# Reading the interface between a minibinder and a DUF806 protein

The starting design is a 90-residue minibinder that sets two helices and nearby loops against a DUF806 family protein from Limosilactobacillus gastricus. Every structure and binding outcome here is computed rather than measured.

Target sequence: MTPTAYIVGMLTDNAESLGIEESNICAFMIDDDLIDHGKPIVVVSENAAGSHDYGNNNILGTLRRIQIEFYYPRDFDGDMELIESRVKGLLHDNNIRCYSDAGHILAPDNLNITNTLHFNYMKYERN

Starting binder: NSSSSRSRFLYGVSREEAEQFASDLVEYAGNRARREGFSPERVRELAVRVARILLKNFPGLDEDFLASIFAKYLGISEEEFRSILAEARQ

Predicted structure:
Amino acid sequence: MTPTAYIVGMLTDNAESLGIEESNICAFMIDDDLIDHGKPIVVVSENAAGSHDYGNNNILGTLRRIQIEFYYPRDFDGDMELIESRVKGLLHDNNIRCYSDAGHILAPDNLNITNTLHFNYMKYERN
Amino acid sequence: NSSSSRSRFLYGVSREEAEQFASDLVEYAGNRARREGFSPERVRELAVRVARILLKNFPGLDEDFLASIFAKYLGISEEEFRSILAEARQ
Repeated sequence: MTPTAYIVGMLTDNAESLGIEESNICAFMIDDDLIDHGKPIVVVSENAAGSHDYGNNNILGTLRRIQIEFYYPRDFDGDMELIESRVKGLLHDNNIRCYSDAGHILAPDNLNITNTLHFNYMKYERN
Repeated sequence: NSSSSRSRFLYGVSREEAEQFASDLVEYAGNRARREGFSPERVRELAVRVARILLKNFPGLDEDFLASIFAKYLGISEEEFRSILAEARQ
């Protein structure tokens, strides 16, 4: 299963508890025609897979890396850190660890506050 | 001119990549339905939600292809799938 589909499936299954509008969860890029711009937008994509054979003496699997980008309206009055903390918690419970949190900045187009989270997990090659 | 409303296939995601994503997402849903022992009614509700995600992200996906993966992973007949797809488009 590709990392992007795996994460999108997980976020979608839990969208209500995360406080994310299911229809605002995107794979790879934002499609402006289908997005409610008054609510947080979540974009899932994968980074280049590391070919790290983890372990001292055995190949265990492939390190998979994904990123999740959050886009909030400039005047968003919700709790951005709570949403992101819930996402981190969900992924952590599934052995997917956050290793980078860029911090909230104004997007270059001045339309949104954005943050990018990076996660990794091990995919074991058994079949 | 509304040419800015293009399908994801025009923004650098290949048809093969979109089909692989769709297949994997439906498989994920099927695994959940099996793991949690979903009734046929709950399977259908899940299928509608998954179809909405796929149509939103990749509106150009081939419907016969979608029917095949929903049958494979969710056990949904072609006839039932057409109903699901119609509901997902609302």

On the binder's first helix, F21, L25 and Y28 cover a largely nonpolar patch around the target's N-terminal helix, while D24 hydrogen bonds to target T2 and R32 pairs with target D13. On the second helix, R49 forms a salt bridge with target E22, and K56 and N57 reach the target's backbone. Binder loop residues Y11, V13 and F58 gather around target F28 and M29.

Each trial edits the binder, starting from the best design so far.

## Around target A27, F28 and M29

Trial 1 is F21Y, on the first helix, where phenylalanine nestles against target T4, A5, A27 and F28. The binder with F21Y is predicted to underperform the starting design. No reliable pose emerges, but the added hydroxyl may be hard to accommodate in such a nonpolar site.

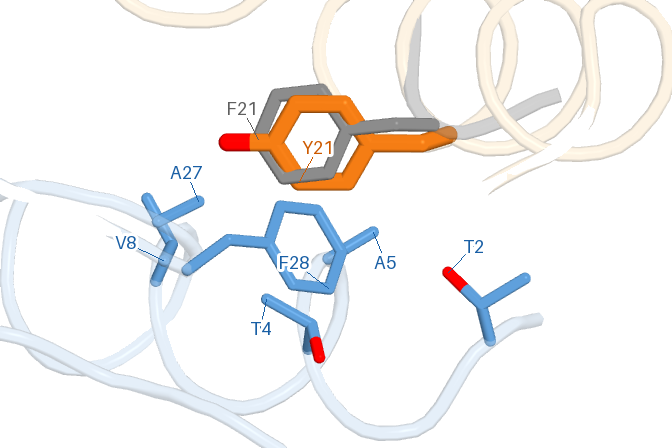
F21Y near target T4, A5, A27 and F28, with the old side chain gray, the new one orange and target residues blue. Here and below, any dashes link polar atoms that lie close in one sampled model; the text counts only contacts that most of the models share.

Trial 2, F21A, reduces the same ring to a methyl group. It seems from the prediction that this variant binds less strongly than the starting design. Its placement is uncertain, and alanine probably leaves empty the space that the ring fills.

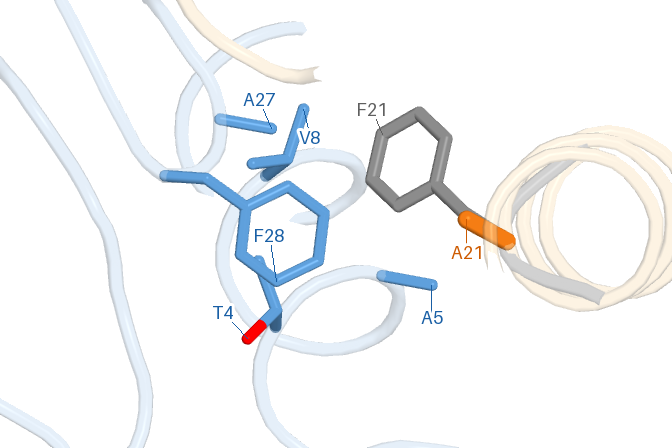
F21A overlaid on the earlier pose, with target T4, A5, V8, A27 and F28.

Trial 3, L10K, changes a loop leucine that has no lasting contact with the target. Honestly, the modelled mutant looks like an improvement. K10 lies against target M29 and hydrogen bonds to the backbone of target A27 and M29, which likely gives the loop an anchor. L10K is carried forward.

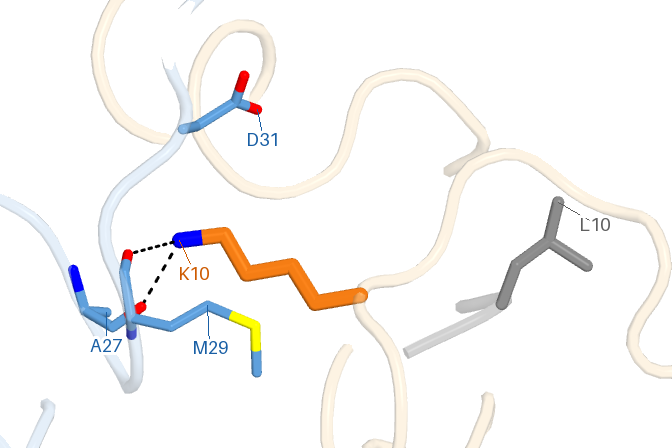
L10K near target A27, M29 and D31, with the old binder overlaid on the new pose.

Trial 4, F58W, enlarges a loop residue resting on target F28. With F58W, the binder is expected to bind much less tightly. There is no dependable pose to inspect, though tryptophan may simply be too bulky here.

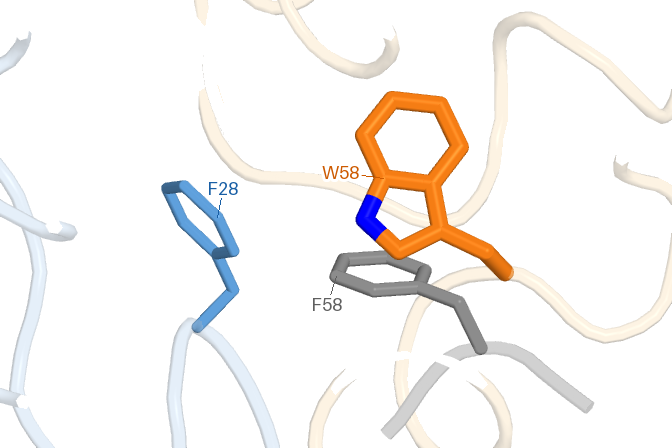
F58W beside target F28.

## Along the binder's two helices

Trial 5 is R49S, on the second helix. The arginine makes a salt bridge with target E22 and a hydrogen bond to the backbone of target T12. Following R49S, the binder is predicted to bind more weakly. Serine hydrogen bonds to target E22, but the charge pair and the backbone bond are gone, which plausibly explains the drop.

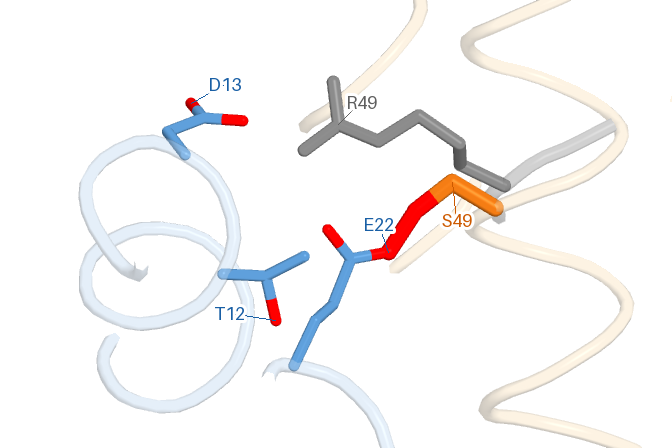
R49S with target T12, D13 and E22.

Trial 6, L46F, replaces a second-helix leucine that only grazes target D13. Binding is expected to decrease sharply relative to the best design so far. The variant finds no convincing pose, and leucine's faint contact doesn't explain so large an effect.

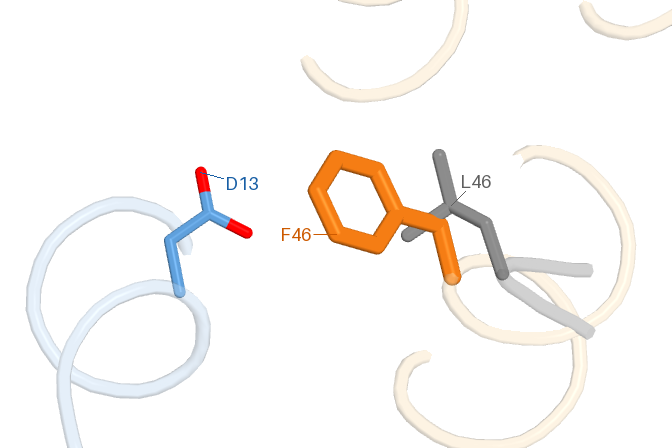
L46F beside target D13.

Trial 7 is L25Y, at a first-helix leucine in light contact with target A5, V8 and G9. The binder with L25Y roughly matches the best design so far in predicted binding. Tyrosine leans on target V8 and G9 and hydrogen bonds to target T12, while binder I53 picks up target E22. The extra contacts bring no clear gain, so leucine stays.

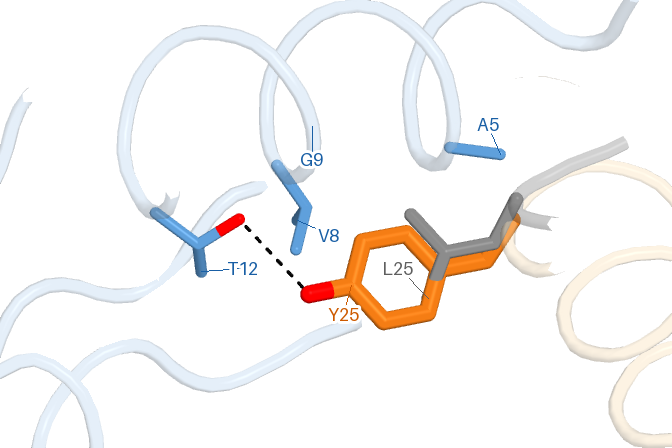
L25Y with target A5, V8, G9 and T12.

Trial 8 is A47G+K56R, both on the second helix. A47 has no regular target partner, while K56 touches target S23 and L34 and hydrogen bonds to their backbones. In the model, this variant seems to bind about as strongly as the best design so far. G47 stays out of contact, and R56 still touches both target residues without the hydrogen bonds. Another long, positive side chain may be an adequate substitute, but neither edit is kept.

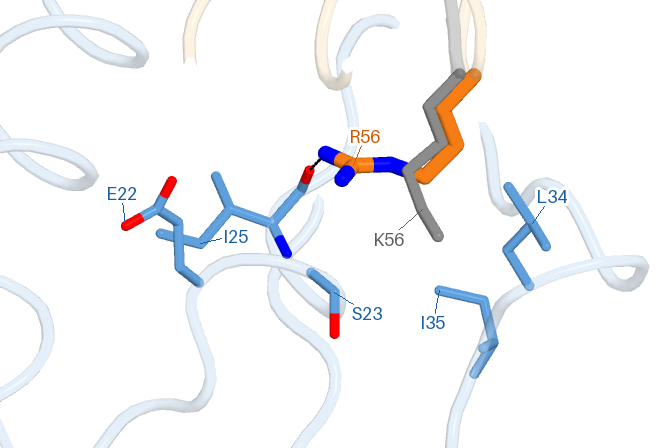
K56R among target E22, S23, I25, L34 and I35.

Trial 9, Y28H, changes a first-helix ring that spans target M1, Y6, G9 and M10. The mutant looks like a step backward in predicted binding. Histidine keeps target M1 and G9 and hydrogen bonds to target D13, but loses target Y6 and M10. Elsewhere, binder K10 loses its bond to target A27, and binder K56 its packing against target S23. Broad coverage appears to matter more than the new polar contact.

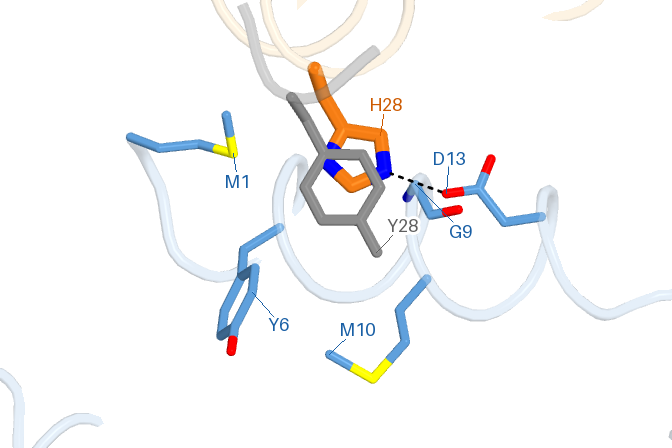
Y28H with target M1, Y6, G9, M10 and D13.

Trial 10, L25A+R49L, involves both helices. L25 brushes target A5, V8 and G9, and R49 holds target T12 and E22. With these edits, the binder is expected to bind far less tightly. No trustworthy pose results. Leucine cannot make arginine's polar bonds and alanine offers less surface, so either edit could contribute.

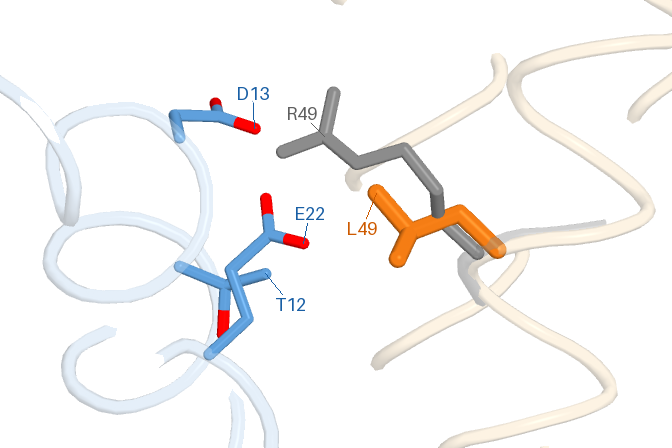
R49L with target T12, D13 and E22.

Trial 11, E27Q, removes the charge from a first-helix residue that just reaches target M1. Following E27Q, computed binding is weaker. Glutamine makes no lasting target contact, and binder K56 no longer rests against target S23 and L34. The local contacts don't explain that change on the other helix.

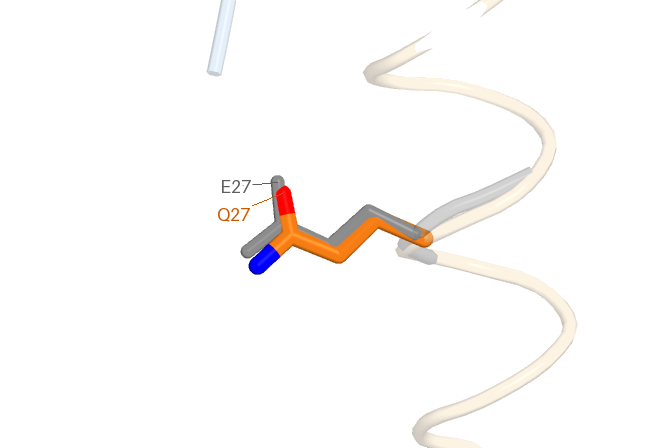
E27Q, with no target residue close enough to draw.

## The target's strand and adjoining loop

Trial 12, F21Q, puts a polar amide where the binder's ring meets target T4, A5, V8, A27 and F28. Binding is expected to fall far below that of the best design so far, and the pose is unresolved. Together with tyrosine and alanine, this suggests a site that needs both phenylalanine's size and its nonpolar character.

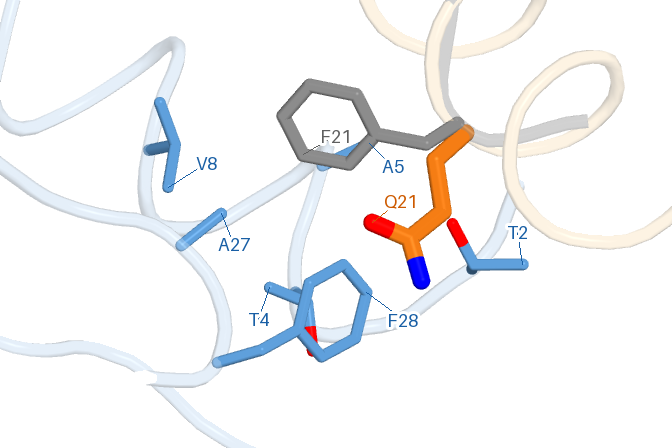
F21Q overlaid on the earlier pose, near target T4, A5, V8, A27 and F28.

Trial 13 is Y11P+N57E. Loop residue Y11 skims target M29, and N57, on the second helix, hydrogen bonds to the backbone of target A27. The binder with both edits is predicted to outbind the best design so far. E57 keeps that bond and settles against target C26 and A27, binder K56 gains a backbone bond to target I25, and P11 has no consistent contact. The longer glutamate may fit the strand better, and proline may stiffen the loop, but their effects can't be separated. Both are carried forward.

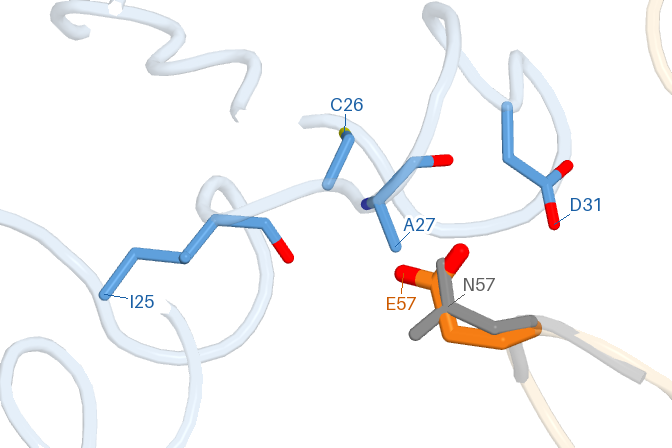
N57E with target I25, C26, A27 and D31.

Trial 14, K56N, shortens and neutralizes the lysine that now bonds to the backbone of target I25 and lies against target L34. The modelled variant seems to bind much less strongly than the best design so far. It has no reliable pose, and asparagine may lack the reach or charge that lysine and arginine share.

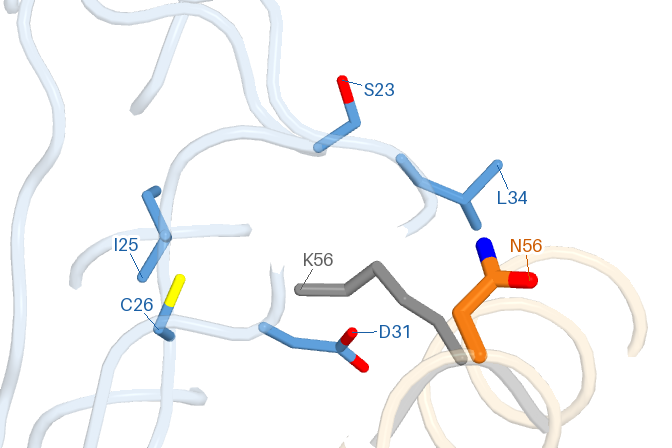
K56N overlaid on the earlier pose, with target S23, I25, C26, D31 and L34.

## The binder's N-terminal loop and helical face

Trial 15, S5A, takes the hydroxyl off a loop serine with no stable target contact. The mutant looks like an improvement in predicted binding. Alanine doesn't engage the target either, so the contacts offer no explanation. S5A is carried forward.

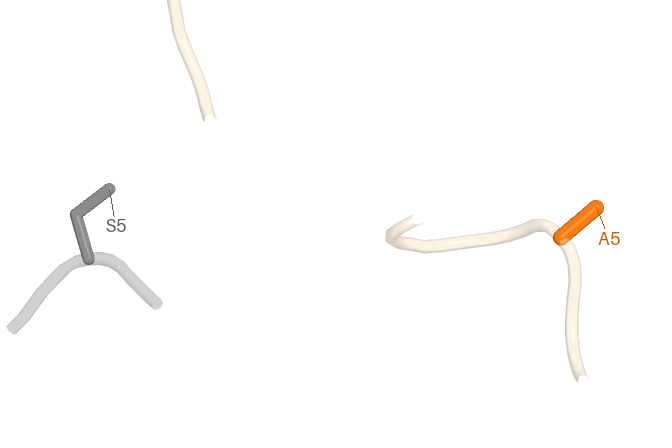
S5A with the old binder overlaid on the new pose and no target residue near enough to draw.

Trial 16 is D24E+Y28R, on the first helix. D24 touches target M1 and A5 and hydrogen bonds to target T2, including its backbone, while Y28 covers target M1, Y6, G9 and M10. With this pair, the binder is expected to bind far less tightly. Its placement is unclear. Glutamate may overshoot aspartate's partners, arginine may be a poor substitute for a broad ring, or both.

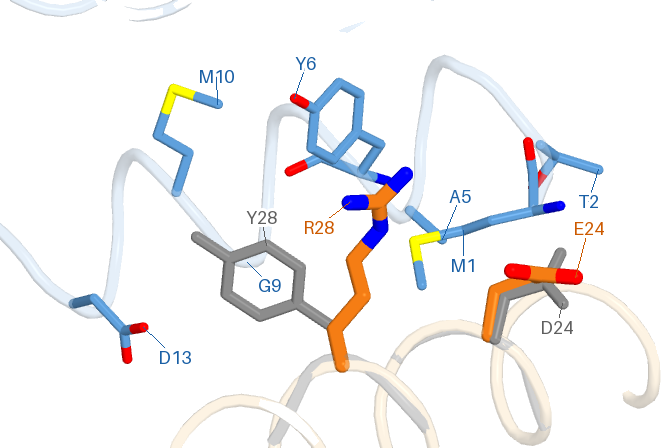
D24E+Y28R overlaid on the earlier pose, near target M1, T2, Y6, G9 and M10.

Trial 17, R49K, keeps a positive charge where arginine links target E22 and the backbone of target T12. Following R49K, the binder is predicted to bind much more weakly. Lysine touches target E22 and retains the salt bridge, but loses the backbone bond. Binder L25 also leaves target V8, while binder Y28 gains a hydrogen bond to target D13. Serine loses the same backbone bond, so arginine's long, branched hydrogen-bond donor probably supplies something that charge alone cannot.

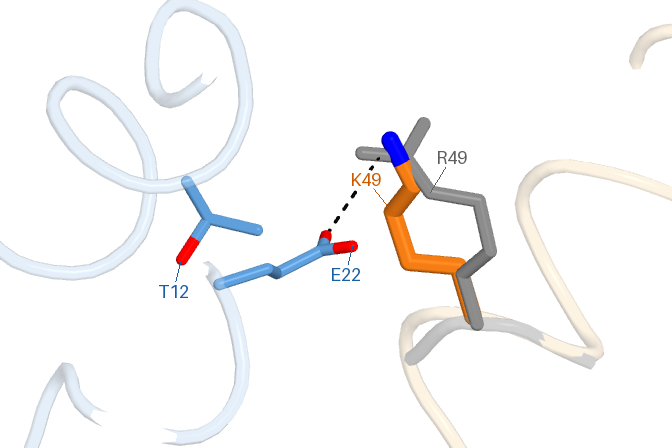
R49K with target T12 and E22.

Trial 18 is K56E+E57D. K56 contacts target I25 and L34, and E57 sits along target C26 and A27, bonding to the latter's backbone. Binding is expected to decrease steeply relative to the best design so far, and no credible pose is found. The reversed charge could be repelled by nearby target D31, and aspartate could fall short of the strand, but neither edit is tested alone.

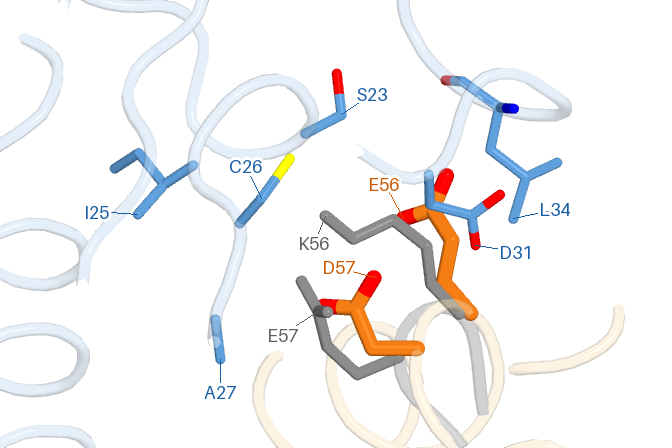
K56E+E57D overlaid on the earlier pose, near target I25, C26, A27, D31 and L34.

Trial 19 is L25N+N31W, on the first helix, where L25 rests on target V8 and N31 grazes target M1. The binder with these edits is predicted to underperform the best design so far by a wide margin. Without a settled pose, the cause could be a polar group on a nonpolar patch, added bulk at the rim, or both.

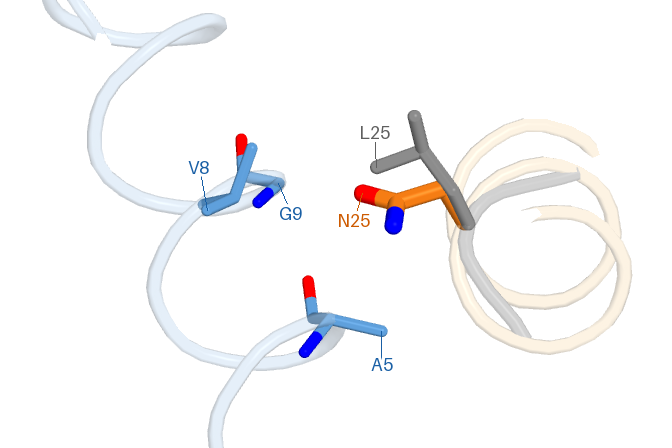
L25N overlaid on the earlier pose, with target A5, V8 and G9.

## The whole interface

The best design overall is S5A+L10K+Y11P+N57E. Its predicted binding is far better than the starting design's, and its interface is modelled with confidence, with binder P11 now touching target M29.

Final binder: NSSSARSRFKPGVSREEAEQFASDLVEYAGNRARREGFSPERVRELAVRVARILLKEFPGLDEDFLASIFAKYLGISEEEFRSILAEARQ

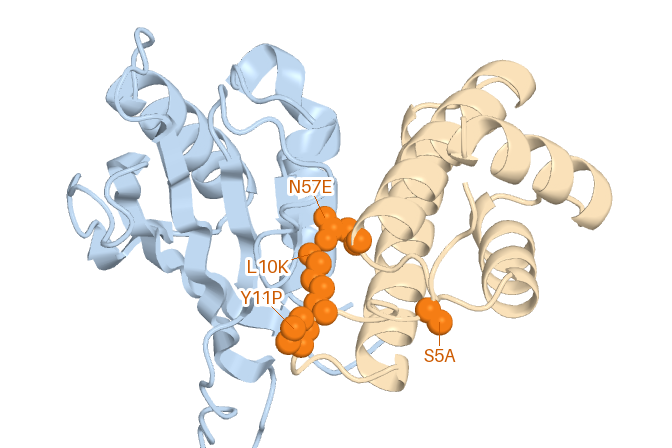
The final complex, with the target pale blue, the binder pale orange and side chains that differ from the start as orange spheres.

The predictions favor a binder with a nonpolar center: phenylalanine at 21 between the target's first helix and target F28, tyrosine at 28 across that helix, and phenylalanine at 58 against target F28. Position 25 accepts leucine or tyrosine. Binder V13, D24, R32 and I53 also hold their contacts in the final design, though none is tested alone.

Around that center, they favor long polar side chains at positions that engage the target's backbone: lysine at 10 for target A27 and M29, arginine at 49 for target T12 and the salt bridge to target E22, and lysine or perhaps arginine at 56. Glutamate at 57 is favored together with proline at 11, as are alanine at 5 and glutamate at 27, for less obvious reasons.

They argue against shrinking or adding polarity to position 21, histidine at 28, bulkier rings at 46 and 58, and a short neutral side chain at 56. They also discourage replacing the arginine at 49, even with lysine.